# Substitutions at the interface between a nanobody and Hsp15

The target was Hsp15, a ribosome-associated heat shock protein from Sphingomonadales. The binding site ran across several β-strands and their neighbouring loops, combining a hydrophobic patch with an arginine-rich border.

Target sequence: MKAKTASRAAKTPEPGSEVIRIDKLLWFLRFVRNRTMAKRLSVKGHVRLNGRRVERAHTSVRAGDILTIPQGREVHVVRISKLPDRRGPPAAANSCFERLEPGRLN

Starting nanobody (VHH): QVQLVESGGGLVQPGGSLRLSCAASGFTSNEIFLTWVRQAPGKGPEWIATIFEDGFKLYADSTKGRFTISRDNAKNTLYLQMTSLKPEDTALYYCARLDKDRETREPSQYRGPGTQVTVSS

A model of the two together, with the target as the first chain:
Amino acid sequence: MKAKTASRAAKTPEPGSEVIRIDKLLWFLRFVRNRTMAKRLSVKGHVRLNGRRVERAHTSVRAGDILTIPQGREVHVVRISKLPDRRGPPAAANSCFERLEPGRLN
Amino acid sequence: QVQLVESGGGLVQPGGSLRLSCAASGFTSNEIFLTWVRQAPGKGPEWIATIFEDGFKLYADSTKGRFTISRDNAKNTLYLQMTSLKPEDTALYYCARLDKDRETREPSQYRGPGTQVTVSS
């Protein structure tokens, strides 16, 4: 019955069905210093999710999503590879996303 | 078959202006953004500007105020208006497109062959 365990896990949570609020994500992944700034950044409409404007702090993000995040004089394009469950140390946060640089896209 | 084709490059004197175009065709996937990148001989690629489908724009500091990115969605064409050109702007300019595959969620990128801009007296 080993196949039932893998099959059951795949049926209960669909691939990509797990989500996190964008304000939590921004805070957990250390793109902002605190939760208040995460919420403000999420509602300003400057963050893009898969190229689309984010206007609400509870906007759902899932693994595979691409975020465009302005920070100061830079813009960061990141692909979310896995969803964090807390604000951990920088190494744990960095393991949850890949940077995509527009000038280095192959 | 998807295609990006740049045009409008050429030889121009310092202080001059050029308008680059990038014609896109064949794309059916979800666009994330369109961007202009340049590459000078012996250097790595340098990001210039990015535009989103709704017209929002981002610029690199090195070209801010001198270059303007724009798009015409009806013509599937991306533009870069360049003014006050300097010798250090000499490079191969190409457009690139980032898409997201709906099924695999993997990014897909595309670029054109580029158009040469040479700023020289």

Numbering is sequential along each chain and follows no antibody scheme. Every structure and outcome here reflects a model's prediction of the interface, not a laboratory measurement. Each design was built on the template, meaning the best design up to that point.

## CDR3 and CDR1

The first design carried K100F in CDR3 and was predicted to bind better. The lysine had hydrogen-bonded to target N50 and formed a salt bridge with target D65. Phenylalanine gave up those bonds and lay against target N50 and I66, suggesting that covering this partly nonpolar surface was worth more than the charge pair. K100F entered the template.

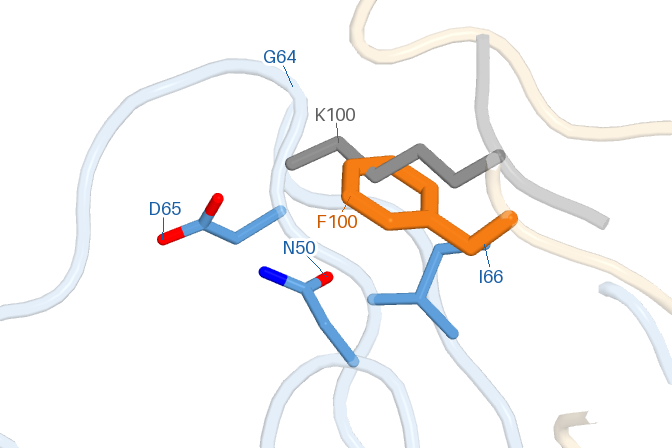
K100F is shown with the old side chain in gray, the new one in orange, and target N50, G64, D65 and I66 in blue. These views use one predicted model apiece and draw its polar contacts as dashes; the text counts only contacts that most of the models share.

F33V, in CDR1, was expected to hurt badly. The phenylalanine had rested against target V77, P102 and L105, and with valine the model could not place the nanobody reliably. A short, branched side chain probably could not span that hydrophobic patch.

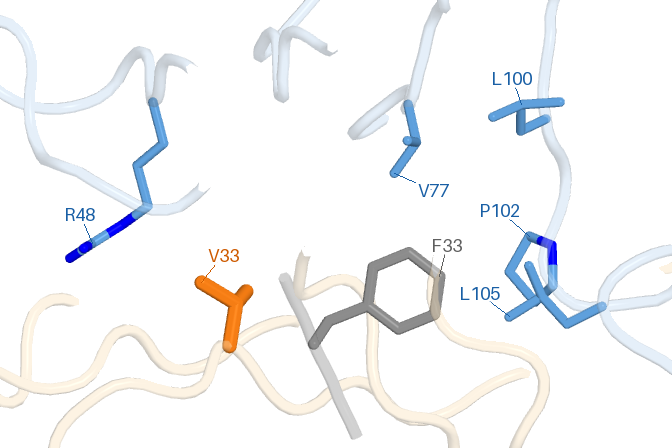
F33V is shown with target V77, L100, P102 and L105.

With R105M in CDR3, predicted binding was much worse. Although close to the like-charged target R62, the arginine had formed a salt bridge with target D65 and a hydrogen bond to the backbone of target A63. Methionine kept the main-chain bond to target R79 and touched target G64 and D65, but nonpolar contact apparently could not replace the side chain's polar bonds.

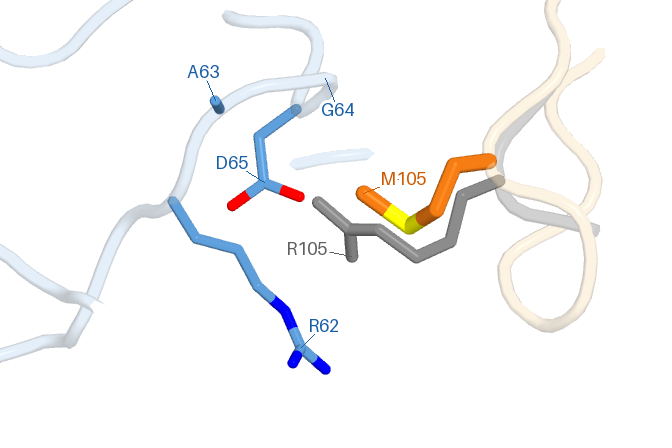
R105M is shown with target R62, A63, G64 and D65.

Reversing that charge with R105E was expected to reduce affinity sharply. Glutamate might have suited target R62, but it would also have faced target D65, the arginine's acidic partner. No dependable binding mode emerged, which suggested that D65 was the more important neighbour.

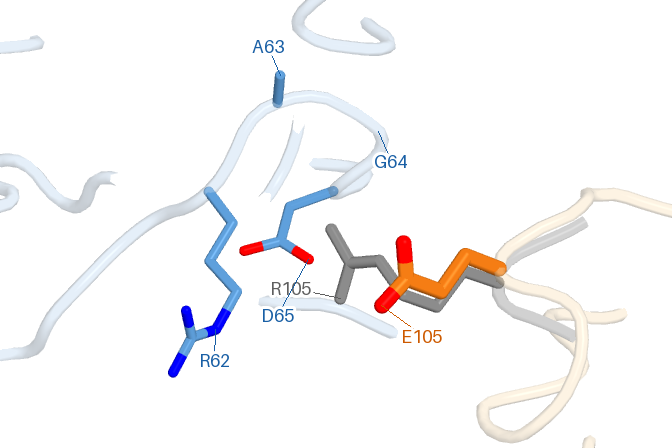
R105E is shown beside target R62 through D65.

The next design combined R97N, R102W and Q109G in CDR3 and was far less likely to bind, by the model. In the template, binder R97 had only grazed target L105, while binder R102 had hydrogen-bonded to the backbone of target N50. Binder Q109 had touched target L105 and bonded to the backbone of target N106. The new complex was too uncertain to interpret, and no single substitution could be blamed.

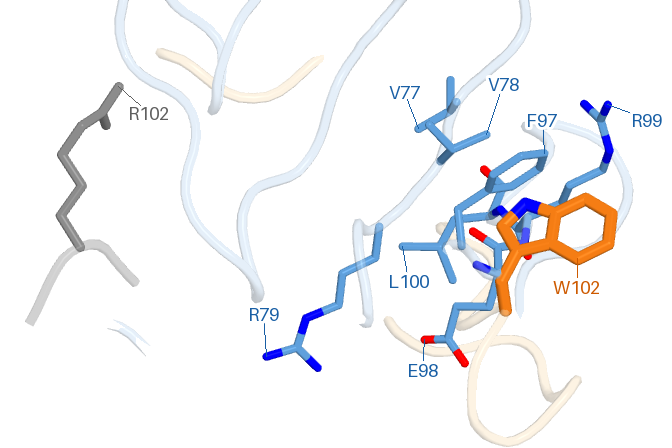
R102W is shown with the variant laid onto the template's pose, alongside target V77, R79, E98 and L100.

## The CDR1 and CDR2 face, and CDR3 position 105

Together, I32Q and F33V in CDR1 and F52E in CDR2 were predicted to make binding far worse. Binder I32 had leaned on target N50, binder F33 on the hydrophobic patch, and binder F52 on target R48 and T68. The model found no convincing arrangement. Since F33V had been very damaging alone, the design said little about the other two substitutions.

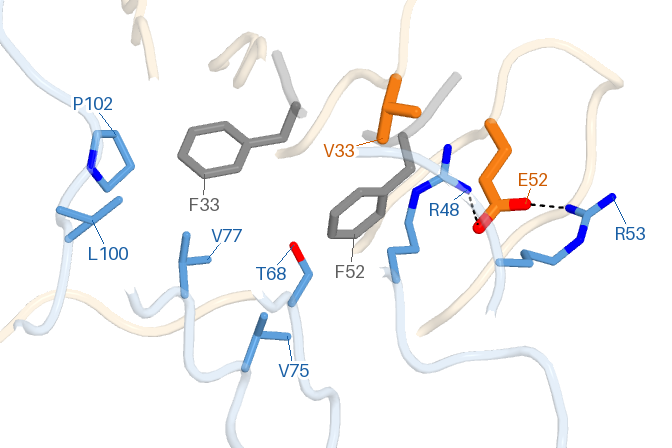
F52E and F33V are shown with target R48, T68, V75, V77 and P102.

R105Q was expected to hurt severely, and it left the nanobody's placement unresolved. Glutamine can donate hydrogen bonds, but it is shorter than arginine and has no charge to pair with target D65. Polarity alone seemed insufficient.

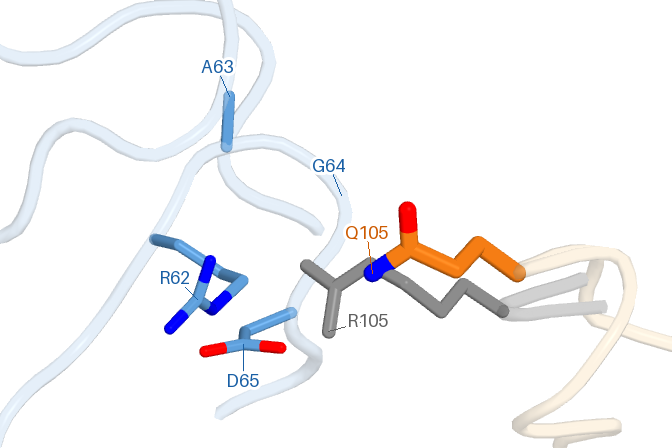
R105Q is shown with target R62, A63, G64 and D65.

A design with I32V, F33L and F52N was much less likely to bind, according to the model. It shortened the side chain next to target N50 and removed the rings that had met target V77 and P102 on one side and R48 and T68 on the other. Lost surface coverage was a plausible cause, though there was no trustworthy structure and the effects could not be separated.

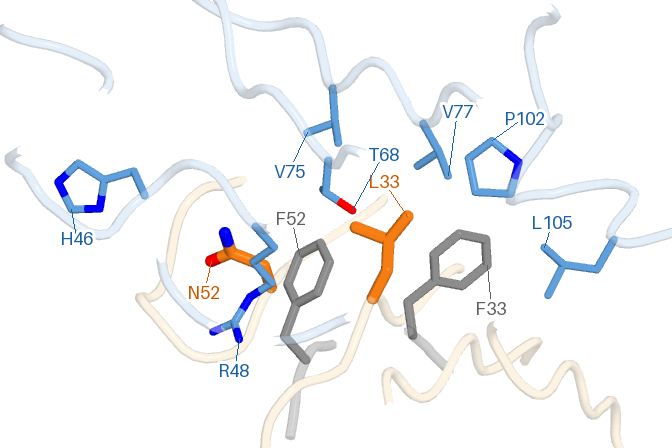
F33L and F52N are shown with target R48, T68, V77, P102 and L105.

Combining F52Q, R102D and R105Y was expected to reduce affinity greatly. Aspartate could in principle have complemented target R52, but the design also removed the CDR2 ring beside target T68 and the arginine paired with target D65. The model settled on no clear complex, so the aspartate's own effect stayed unknown.

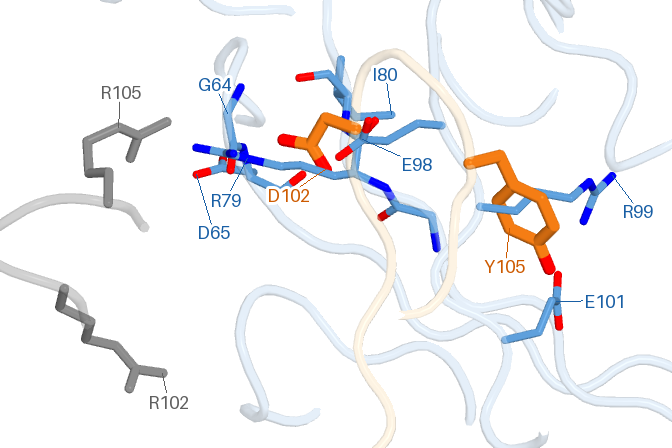
R105Y and R102D are shown with the variant laid onto the template's pose, alongside target G64, D65, R79 and E101.

The R105G design was predicted to bind far worse, with no reliable docking geometry. Glycine removed any repulsion from target R62, but it also removed the side chain that had reached target A63 and D65, and it may have loosened CDR3.

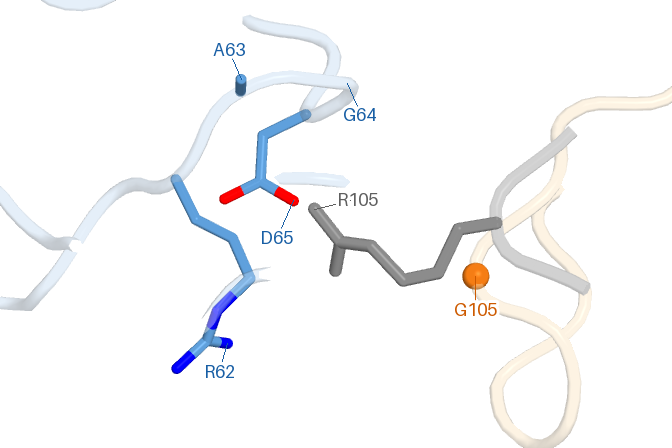
R105G is shown beside target R62 through D65.

F52Y added a hydroxyl to the CDR2 ring and was expected to hurt considerably. The ring exchanged its contacts with target R48 and T68 for target V75 and V77, and binder Q109 lost its hydrogen bond to target N106. A hydroxyl may have been costly to bury there, but the contacts did not clearly explain so large an effect.

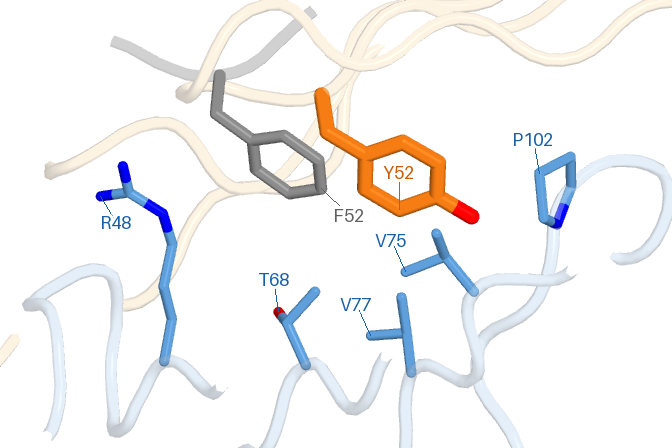
F52Y is shown with target R48, T68, V75 and V77.

By the model, R105W made binding far less likely. Tryptophan offered plenty of surface but no charge for target D65, and the complex became uncertain. Every replacement tested alone here had removed the positive charge, so the salt bridge and arginine's reach were the simplest shared explanation.

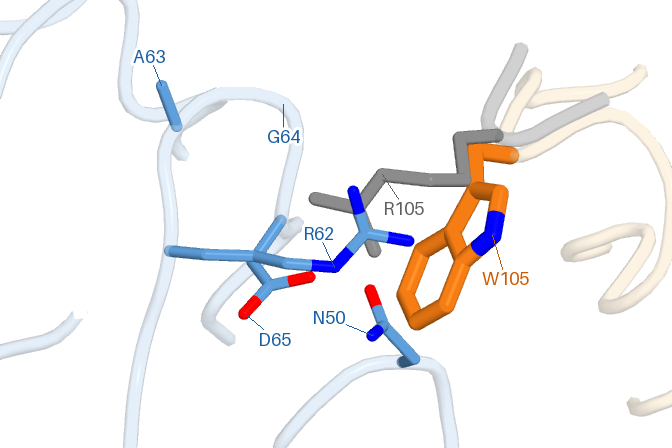
R105W is shown with target N50, R62, A63 and D65.

## CDR3 against the target's C-terminal stretch

Q109E, made on a template that still carried only K100F, was expected to reduce affinity. Glutamate stayed against target L105 but lost the hydrogen bond to the backbone of target N106. That fitted the chemistry, since glutamine's amide can donate a hydrogen bond and a carboxylate cannot.

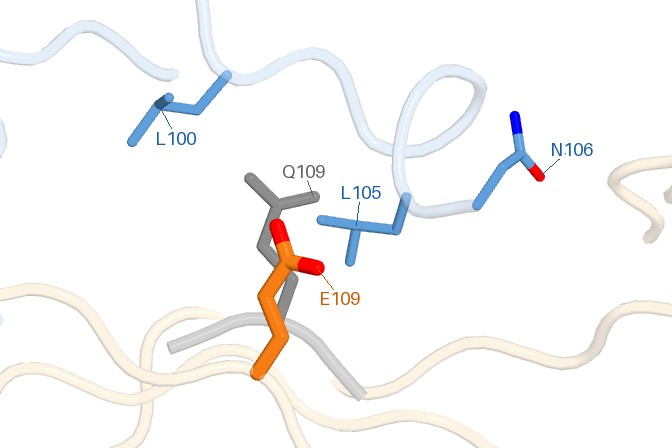
Q109E is shown with target L100, L105 and N106.

Predicted binding was also worse with L98V. Leucine had reached target L100 and L105, whereas valine reached only L105. The position appeared to need length as well as hydrophobicity.

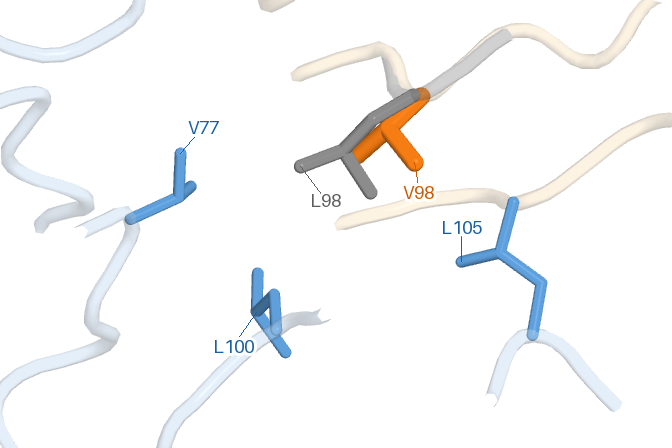
L98V is shown with target V77, L100 and L105.

## Around the target's N50 loop

R102E in CDR3 was expected to enhance affinity. The arginine had bonded to the backbone of target N50, but it had also held a positive charge beside target R52. Glutamate lost that bond and formed a salt bridge with R52, probably turning repulsion into attraction. Unlike binder R105, this arginine had no salt bridge to lose. R102E joined K100F in the template.

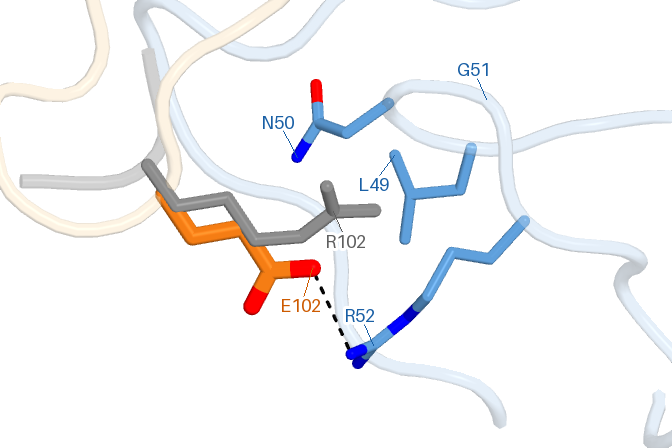
R102E is shown with target N50, G51 and R52.

N30D in CDR1 left the nanobody much less likely to bind, by the model. Asparagine had sat against target N50 and hydrogen-bonded to its backbone. Aspartate made no lasting target contact, and the nanobody shifted on the site. As with Q109E, losing an amide donor was a likely cause.

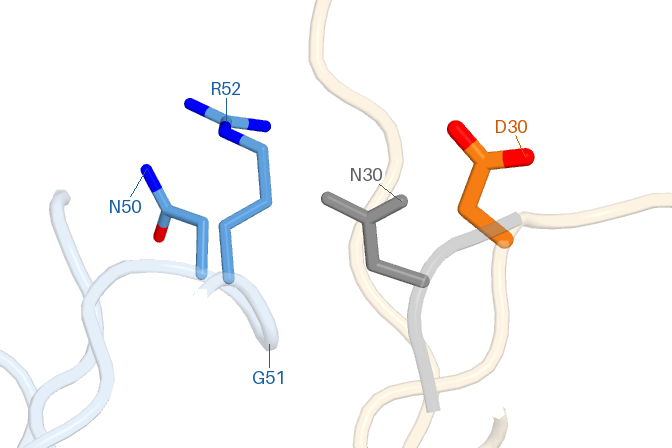
N30D is shown with target N50, G51 and R52.

## The CDRs across the target's strands

F56L in CDR2, with R105L and P107N in CDR3, was predicted to weaken binding greatly. Binder F56 had covered target R73, E74 and V75, and binder P107 had fitted against target I66 and R79. The model gave no credible placement. Losing binder R105 could have been enough, so the other substitutions could not be judged.

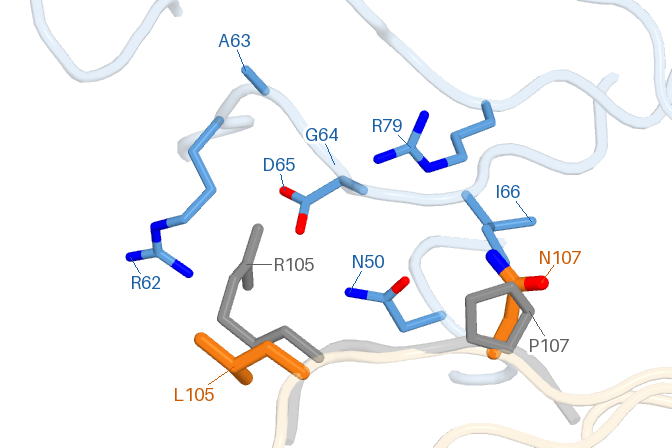
R105L and P107N are shown with target R62, D65, I66 and R79.

A design with F33Y in CDR1 and E53L and F56Y in CDR2 was predicted to bind better. Binder Y33 kept its ring against target V77 and P102, lost contact with target L105, and gained a hydrogen bond to the backbone of target L100. Binder L53 replaced a salt bridge to target R48 with nonpolar contact, which arginine's long side chain can accommodate. Binder Y56 lay against target P70 and V75. Any of these could have contributed, and all three were carried forward.

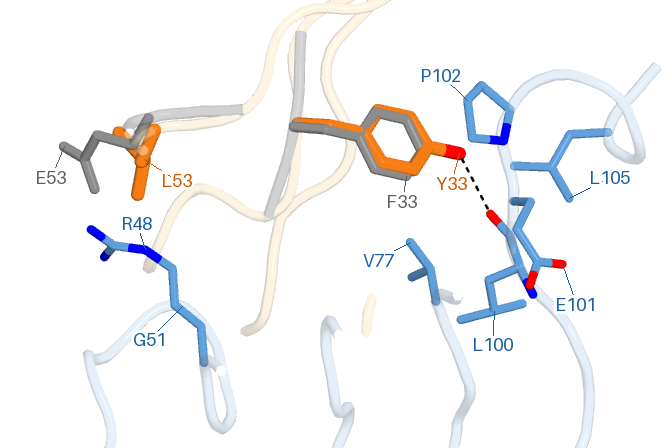
F33Y and E53L are shown with target R48, V77, L100 and P102.

On that template, I32T, L53W and E102D were together expected to hurt substantially. Binder I32 had contacted target N50 and I66, binder L53 target R48, and binder E102 target R52. Threonine was less hydrophobic, tryptophan much bulkier and aspartate shorter than the residues they replaced. With no well-defined complex, each remained only a possible cause.

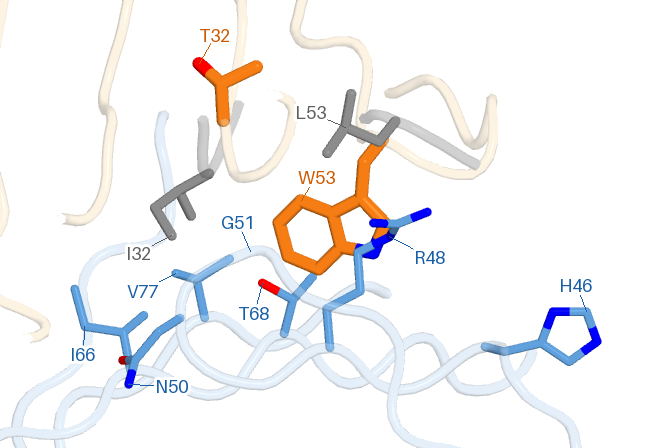
I32T and L53W are shown with the variant laid onto the template's pose, alongside target R48, N50, I66 and T68.

## The interface as a whole

The best design carried F33Y, E53L, F56Y, K100F and R102E. It was predicted to bind far better than the starting nanobody, and the model was confident in its interface.

Final sequence: QVQLVESGGGLVQPGGSLRLSCAASGFTSNEIYLTWVRQAPGKGPEWIATIFLDGYKLYADSTKGRFTISRDNAKNTLYLQMTSLKPEDTALYYCARLDFDEETREPSQYRGPGTQVTVSS

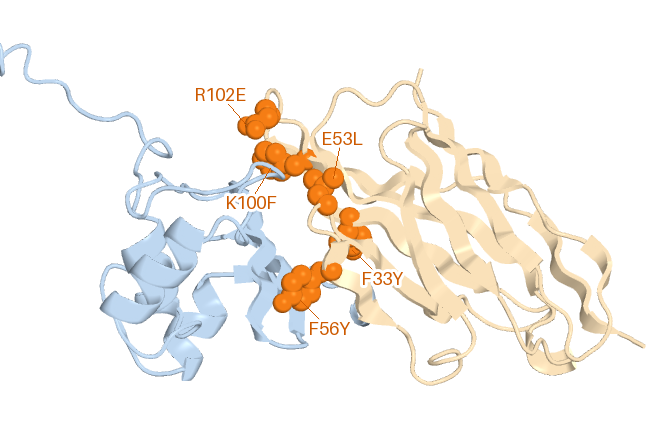
The whole final complex is shown with the target in pale blue, the binder in pale orange, and the side chains that differ from the start as orange spheres.

The predictions favored a binder that covered the target's nonpolar surface with rings and long aliphatic side chains. That meant an aromatic residue at binder position 33 over target V77 and P102, phenylalanine at binder 52 against target T68, V75 and V77, phenylalanine at binder 100 over target N50 and I66, and leucine at binder 98 reaching target L100. Binder Y33, L53 and Y56 were supported only as a set.

Around that core, the predictions favored charges matched to individual partners: binder R105 with target D65, and binder E102 with target R52. They also favored amides at binder positions 30 and 109, where hydrogen bonds to the target backbone were available. They argued against turning those amides into acids, shrinking binder positions 33 or 98, adding a hydroxyl to binder F52, or replacing binder R105.